# Antibody substitutions at the surface of NinG

The target is the protein NinG, or possibly one domain of it. The antibody's site spans several helices and the loops beside them, mixing hydrophobic and charged side chains.

Target sequence: MKKIDLPKLKKKAQEVFNRWIRERDKNFGCISCGGNVDHAGHYFSSGHYTILTFDEINVNGQCLRCNNFLHGNLIHYRMGLVERYGDKIVGELEIKSRNKVKKWDRVELEDIISKYKL

Starting antibody Fv: VH: EVQLQQSGAELVRPGASVKLSCTTSGFSSDLYFMHWVKQRPEQGLEWIGRLNLIILEPKYDPKFQGKATITVDTSSNTAYLHLSSLTSEDTAVYYCDGERFWKGIDYWGPGTSVTVSS VL: DIVMTQSPSSLTVTTGEKVTMTCKSSQSLYDVYYKINVLTWYQQKPGQSPKLLIYWASTRYSGVPDRFTGSGSGTDFTLSISGVQAEDLAVYYCQNKLVYSNTFGAGTKLELK

Modelled complex:
């Protein structure tokens, strides 16, 4: 039997993870403005920083306006991260971003789906 | 150092409307919300609503929907509370208040007294 | 709608005594992911605007004396003042700080003998 292809499995893992992020943050609000949580937004984009695709610090709830209209609103995003996690953790995330690329294998993606399903 | 200045006391008749103003000497980048809070004589605090200063969207307590309207003039750093169809129940002190980083209302204005009498 | 119930409505105590007052929420304010409670305490002295006292149920705001202690979790919260001083004469309010709700309790009035 053929297994689900790896790009499709990664997409499913992202959908599961993003749903978990929105649920996690619904009572705290948008990381960048404090408004409603509509999306799971990224500090470092998942397209360019694949190592951070499933990083719980890199991905936070955002409102539609901040994520889409304000293009992620990254200045306020970083301010929100510092308030939520502190300078040290945000600095460690920024250092981790220097190793941009990770290829996610099938086992890792299946583990992510299992870990974050609601 | 955020300072909030509120407009002067108002004496108005039932059925009228009033527009209260609140001017800050400057919005800091970490001031996320401006709240309006009502306190009737010898009574407790009631949250009316807030303006999100990042995305410029108001949110209201359901009890004040249709009674209160919150607006802002960003060119003058002035927020407004418009109260319509005034009754004796609207006699109160109205505070404009600033909040940083979703921790609590950490800047309180001096309040504006509104008296509704025939 | 989240209802915040404070008790007692008033307290009369002597300087130096320990004071305890409570705040009960109609819904849990505990966040299992961040392990904090989204509850805030304010102090309003006679003739003054309120002041932020404690946030996240137990974290003192800058400049607040350590005789003020916030505690509790979920639906039941307590503000304690160890060694009450004359300047602590005030009404104390709790408030939930959820994204969708920001309601206040009715307050607890602290009076000194």
């Amino acid at each position: 039997m053929k297994k689900i292809d790896l790009p499709k499995l990664k997409k499913k893992a992202q959908e599961v993870f993003n749903r978990w992020i929105r649920e996690r943050d619904k009572n705290f609000g948008c990381i960048s403005c404090g408004g409603n949580v509509d999306h799971a937004g990224h500090y470092f984009s998942s397209g360019h920083y694949t190592i951070l695709t499933f990083d719980e610090i890199n991905v936070n709830g955002q409102c539609l306006r901040c994520n889409n209209f304000l293009h992620g609103n990254l200045i306020h995003y970083r301010m929100g991260l510092v308030e939520r996690y502190g300078d040290k953790i945000v600095g460690e995330l920024e250092i981790k971003s220097r190793n941009k690329v990770k290829k996610w294998d099938r086992v890792e993606l299946e583990d992510i789906i299992s870990k974050y399903k609601l | 150092e955020v300072q909030l200045q509120q407009s002067g006391a108002e004496l108005v008749r039932p059925g009228a409307s009033v527009k209260l103003s609140c001017t800050t000497s400057g919005f800091s980048s970490d001031l996320y919300f401006m709240h309006w809070v009502k306190q009737r004589p010898e009574q407790g605090l009631e949250w009316i609503g807030r303006l999100n200063l990042i995305i410029l969207e108001p949110k209201y307590d359901p009890k004040f929907q249709g009674k209160a309207t919150i607006t802002v003039d960003t060119s003058s750093n002035t927020a407004y509370l418009h109260l319509s169809s005034l009754t004796s129940e609207d006699t109160a002190v109205y505070y404009c208040d600033g909040e940083r980083f979703w921790k609590g209302i950490d800047y309180w204005g001096p309040g504006t007294s509104v008296t509704v009498s025939s | 709608d989240i209802v915040m119930t404070q008790s007692p409505s008033s307290l009369t105590v002597t300087t130096g005594e320990k004071v305890t007052m409570t705040c009960k929420s109609s819904q849990s304010l505990y966040d299992v992911y961040y392990k904090i409670n989204v509850l805030t305490w304010y102090q309003q002295k006679p003739g003054q605007s309120p002041k932020l006292l404690i946030y996240w149920a137990s974290t003192r705001y800058s400049g607040v004396p350590d005789r003020f202690t916030g505690s509790g979790s979920g639906t039941d919260f307590t503000l304690s003042i160890s060694g009450v001083q004359a300047e602590d004469l005030a009404v104390y309010y709790c408030q939930n700080k959820l994204v969708y709700s920001n309601t206040f309790g009715a307050g607890t009035k602290l009076e000194l003998k």

All structures and outcomes here are computed, and none has been checked by experiment. Numbering is sequential along each chain, and residues without a heavy-chain or light-chain label belong to the target.

Initially, the heavy chain reaches Cys33, Arg65 and Glu83, while the light chain gathers around Arg24, Asn27 and Phe28. Each design is built on and compared with the reference, the best design so far.

## Heavy-chain isoleucine 54 to phenylalanine

What does an aromatic ring do here in CDR-H2? Predicted affinity falls sharply. Isoleucine rests against Cys33 and His76, whereas the variant yields no reliable pose. The rigid ring may fit poorly, and the starting design remains the reference.

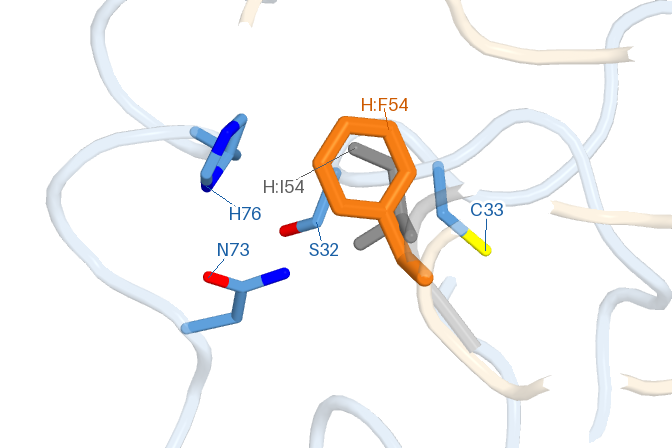
Heavy-chain isoleucine 54 (gray) to phenylalanine (orange), with the target's Cys33 and His76 (blue). Throughout, dashed lines are the polar contacts of just the one model drawn; the text counts only contacts that most of the models share.

## Heavy-chain asparagine 52 to phenylalanine

How does the same ring fare nearby? The design is predicted to bind far more weakly. Asparagine hydrogen-bonds to the Cys33 backbone, which a phenylalanine side chain cannot do. Losing that bond or adding bulk could explain why no dependable pose emerges.

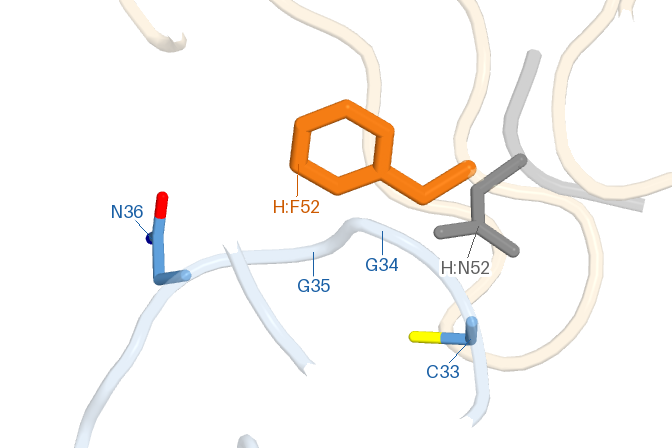
Heavy-chain asparagine 52 to phenylalanine, beside Cys33 and Gly34.

## Heavy-chain serine 29 to asparagine, light-chain tyrosine 100 to glycine

What follows from changing CDR-H1 and CDR-L3 together? Predicted affinity stays about level, and the reference stands. Serine only grazes His76 and Met79, and asparagine grazes Met79. Tyrosine brushes Asn27, while glycine makes no lasting contact. Both positions seem peripheral in this pose.

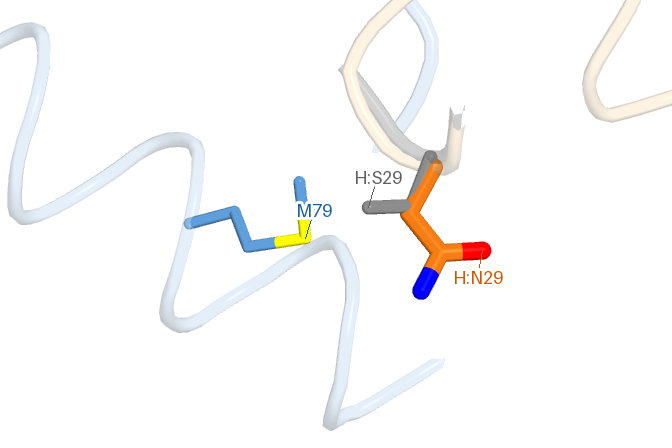
Heavy-chain serine 29 to asparagine, near Met79.

## Light-chain tyrosine 34 to arginine

What happens with a positive charge here in CDR-L1? Predicted affinity rises, and this design becomes the reference. Tyrosine hydrogen-bonds to Arg24, Asp25 and Arg84, and its packing includes Phe28 and Tyr85. Arginine keeps only the packing against Phe28 and Arg84, close to the latter's like charge. These contacts do not explain the gain.

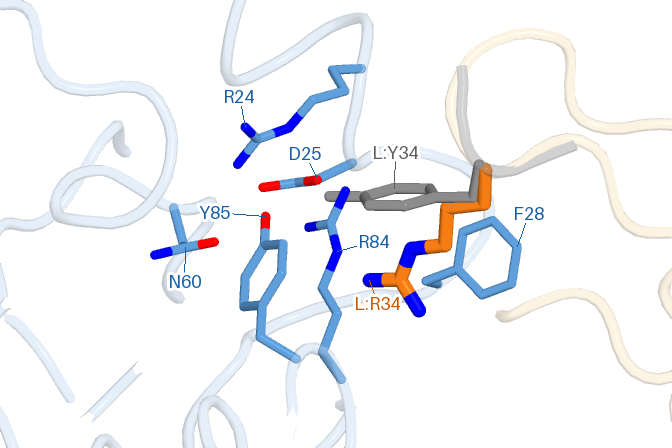
Light-chain tyrosine 34 to arginine, among Arg24, Asp25, Phe28 and Arg84.

## Heavy-chain aspartate 30 to tryptophan, light-chain arginine 34 to alanine

How does enlarging one side chain and shrinking another work out? The design comes out far behind in the prediction. Tryptophan leans on Met79, which aspartate only skims, but alanine gives up arginine's contacts with Phe28 and Arg84. Other light-chain contacts with Asn27 and Phe28 also vanish. A loosened light chain is a plausible cause, though neither substitution is isolated.

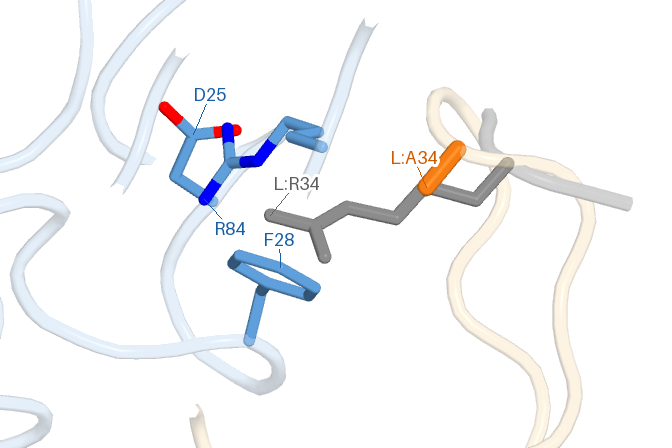
Light-chain arginine 34 to alanine, near Asp25, Phe28 and Arg84.

## Heavy-chain isoleucine 54 to arginine

How does a long, charged side chain fare here? The design is expected to be a weaker binder. Arginine retains isoleucine's contacts with Cys33 and His76, adding a hydrogen bond to the Ser32 backbone and a salt bridge with Glu83. The loss is not evident from these contacts, but alongside the phenylalanine result it suggests a preference for a compact hydrophobic residue.

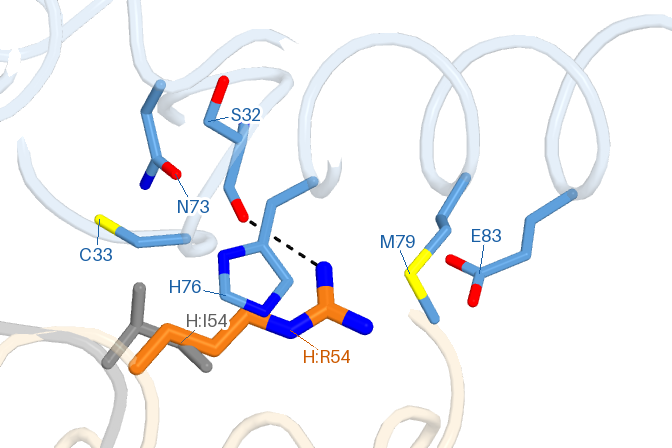
Heavy-chain isoleucine 54 to arginine, with Ser32, Cys33, His76 and Glu83.

## Heavy-chain isoleucine 55 to lysine

And a positive charge at the next position? Predicted affinity falls steeply, with no trustworthy pose. Isoleucine lies against Cys33 and Arg65, so lysine may both spoil hydrophobic packing and repel that arginine.

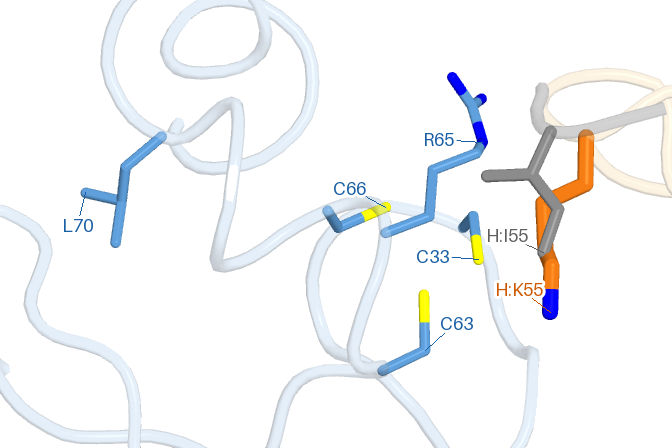
Heavy-chain isoleucine 55 to lysine, near Cys33 and Arg65.

## Light-chain arginine 34 to tryptophan

What does a large aromatic do at this position? The prediction is essentially unchanged, so arginine stays. Tryptophan keeps the Phe28 and Arg84 contacts, adds packing with Arg24 and Tyr85, and hydrogen-bonds to Asp25 and the Arg24 backbone. However, light-chain Asp31 leaves Phe28, and light-chain Val99 loses its backbone bond to Asn27. Gains and losses may cancel, and positive charge appears dispensable here.

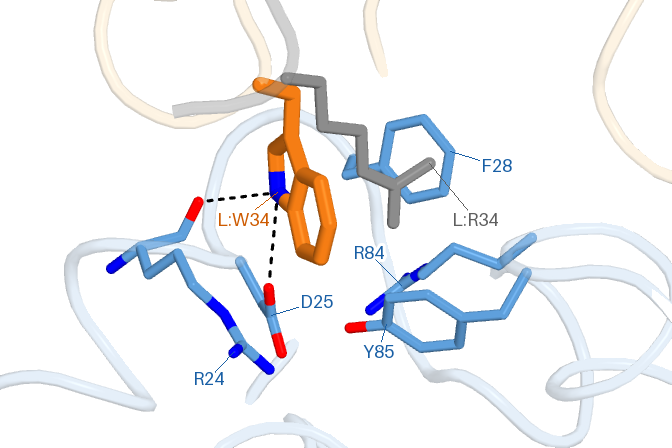
Light-chain arginine 34 to tryptophan, among Arg24, Asp25, Phe28, Arg84 and Tyr85.

## Light-chain tyrosine 33 to phenylalanine

What comes of removing a hydroxyl in CDR-L1? The design is predicted to bind more weakly. Both rings sit against Trp20 and Arg24, so the contacts offer no explanation. The hydroxyl may suit these partly polar surroundings.

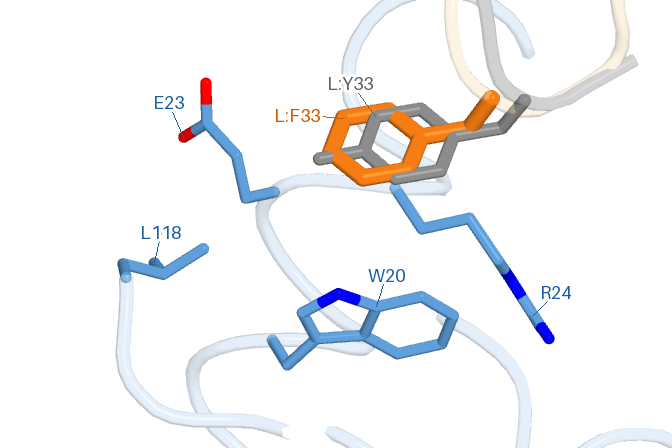
Light-chain tyrosine 33 to phenylalanine, beside Trp20 and Arg24.

## Heavy-chain lysine 103 to asparagine, light-chain tyrosine 33 to arginine

What if CDR-H3 loses a charge and CDR-L1 gains one? Predicted affinity falls. Asparagine merely brushes Glu83, with which lysine forms a salt bridge. Arginine abandons tyrosine's Trp20 contact, pairs with Asp25 and hydrogen-bonds to Asn60, but approaches the like charges of Arg24 and Arg84. Light-chain Ile36 also leaves Phe28. Either substitution could be responsible.

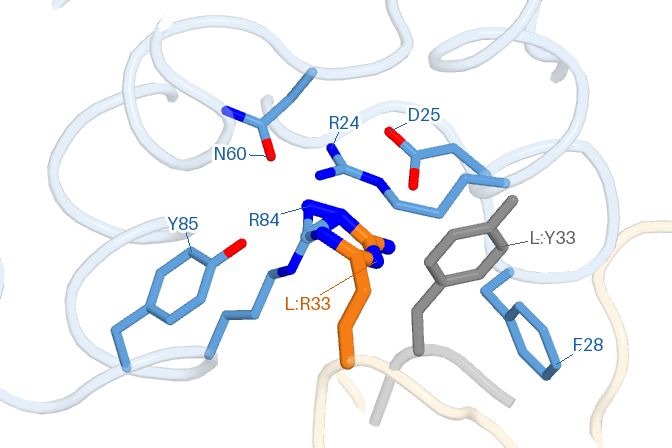
Light-chain tyrosine 33 to arginine, near Arg24, Asp25, Asn60 and Arg84, with the old binder laid onto the new pose.

## Light-chain isoleucine 36 to glycine, light-chain valine 99 to isoleucine

How does this pair in CDR-L1 and CDR-L3 compare? It comes out behind in the prediction. Glycine loses isoleucine's contact with Phe28. The new isoleucine keeps valine's backbone bond to Asn27 but trades Phe28 for Asn36. Both changes uncover Phe28, a likely cost, although their effects cannot be separated.

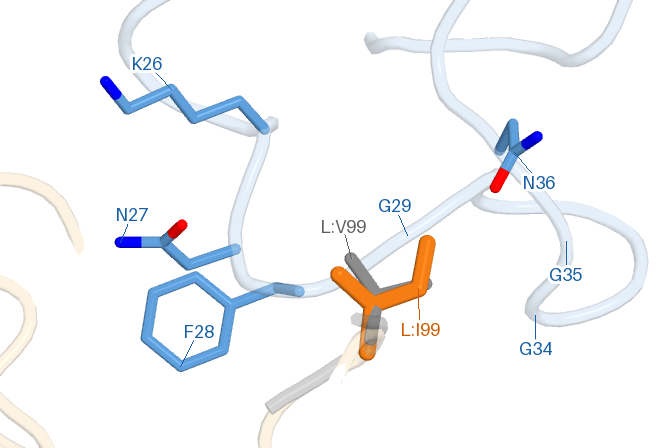
Light-chain valine 99 to isoleucine, near Asn27, Phe28, Gly29 and Asn36.

## Light-chain tyrosine 33 to asparagine, light-chain arginine 34 to lysine

What results from changing these neighbors together? A weaker binder is expected. Asparagine keeps the Arg24 contact and hydrogen-bonds to Tyr85 but loses Trp20. Lysine stays against Arg84 and bonds to the Glu83 backbone, yet leaves Phe28, as does light-chain Ile36. The new polar bonds may not repay the pair's lost aromatic contacts.

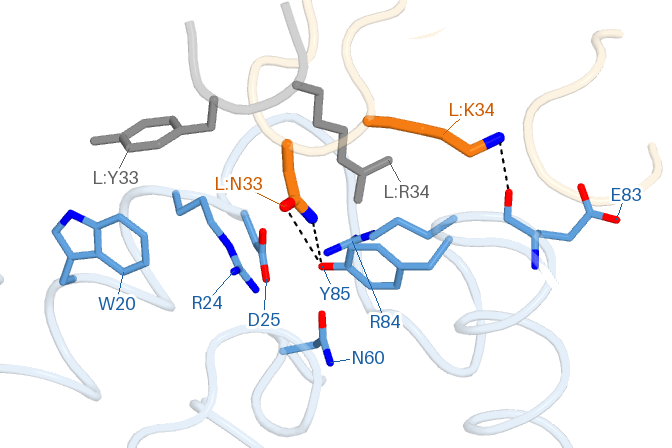
Light-chain tyrosine 33 to asparagine and arginine 34 to lysine, with Trp20, Arg24, Glu83, Arg84 and Tyr85.

## Heavy-chain phenylalanine 101 to isoleucine, light-chain aspartate 31 to asparagine

What do these changes in CDR-H3 and CDR-L1 bring? The design is predicted to bind more tightly and becomes the reference. Isoleucine keeps phenylalanine's Glu83 contact and exchanges Met79 for Gly34. Asparagine stays on Phe28 and, with an amide that can donate hydrogen bonds, also engages Asn27 and the Arg24 backbone.

Heavy-chain Arg100 takes over the Glu83 salt bridge from heavy-chain Lys103. Light-chain Tyr33 gains Glu23 and Leu118, while light-chain Val99 releases Asn27. The credit belongs to the pair.

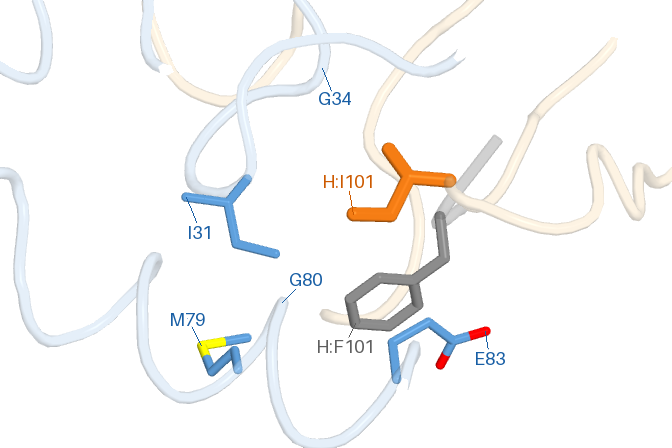
Heavy-chain phenylalanine 101 to isoleucine, near Gly34, Met79 and Glu83.

## Heavy-chain isoleucine 55 to phenylalanine, heavy-chain glycine 104 to proline

How do ring-shaped residues fare in CDR-H2 and CDR-H3? Predicted affinity drops sharply. Phenylalanine adds Cys66 and Leu70 to isoleucine's Cys33 and Arg65 contacts, while neither glycine nor proline steadily touches the target. The contacts leave the drop unexplained. Proline might distort its loop, or phenylalanine might crowd the interface.

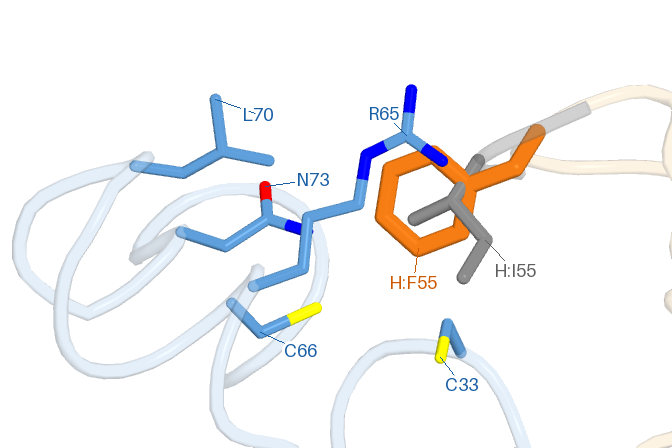
Heavy-chain isoleucine 55 to phenylalanine, with Cys33, Arg65, Cys66 and Leu70.

## Heavy-chain isoleucine 101 to methionine

What does an unbranched side chain do here? The design is expected to be a much weaker binder. Methionine keeps Glu83 but loses Gly34, and the Glu83 salt bridge reverts to heavy-chain Lys103. Despite some gains elsewhere, heavy-chain Trp102 leaves Phe28 and light-chain Asn31 loses its Asn27 bond. Flexible methionine may brace this arrangement less well than branched isoleucine.

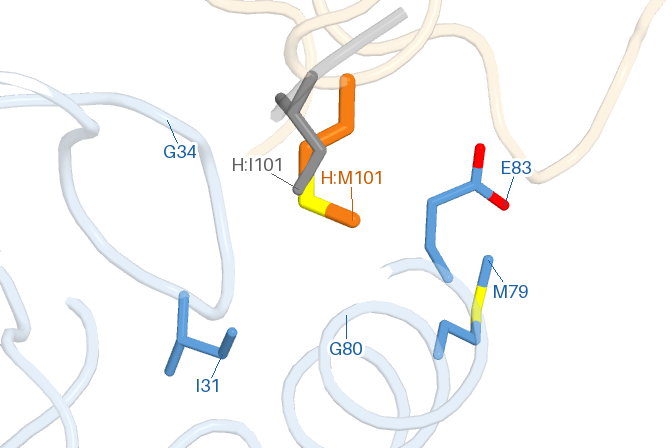
Heavy-chain isoleucine 101 to methionine, near Gly34 and Glu83.

## What this target wants from a binder

The best design carries light-chain tyrosine 34 to arginine, light-chain aspartate 31 to asparagine and heavy-chain phenylalanine 101 to isoleucine. It has a confidently modelled interface and is predicted to bind far more tightly than the start.

Final sequence: VH: EVQLQQSGAELVRPGASVKLSCTTSGFSSDLYFMHWVKQRPEQGLEWIGRLNLIILEPKYDPKFQGKATITVDTSSNTAYLHLSSLTSEDTAVYYCDGERIWKGIDYWGPGTSVTVSS VL: DIVMTQSPSSLTVTTGEKVTMTCKSSQSLYNVYRKINVLTWYQQKPGQSPKLLIYWASTRYSGVPDRFTGSGSGTDFTLSISGVQAEDLAVYYCQNKLVYSNTFGAGTKLELK

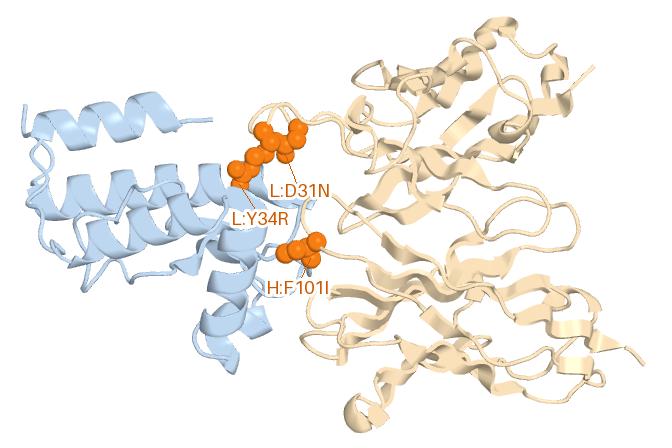
The final complex, with the target pale blue, the binder pale orange and side chains that differ from the start as orange spheres.

Around Cys33, the predictions favor heavy-chain Asn52 for its backbone hydrogen bond and compact hydrophobic residues at heavy-chain positions 54 and 55. Heavy-chain Glu57 pairs with Arg65, and heavy-chain Arg100 with Glu83. Heavy-chain position 101 favors isoleucine over methionine.

On the light chain, they favor Tyr33 against Trp20 and a large side chain at position 34, where arginine and tryptophan perform similarly. In the final model, light-chain Arg34 forms a salt bridge with Asp25. Phe28 is covered by that arginine, light-chain Asn31, Ile36 and Val38, and heavy-chain Trp102.

The predictions argue against aromatic or positive replacements at the tested CDR-H2 positions, replacing light-chain Tyr33, and uncovering Phe28. Extra contacts alone are a poor guide, since several designs gain them and still lose predicted affinity.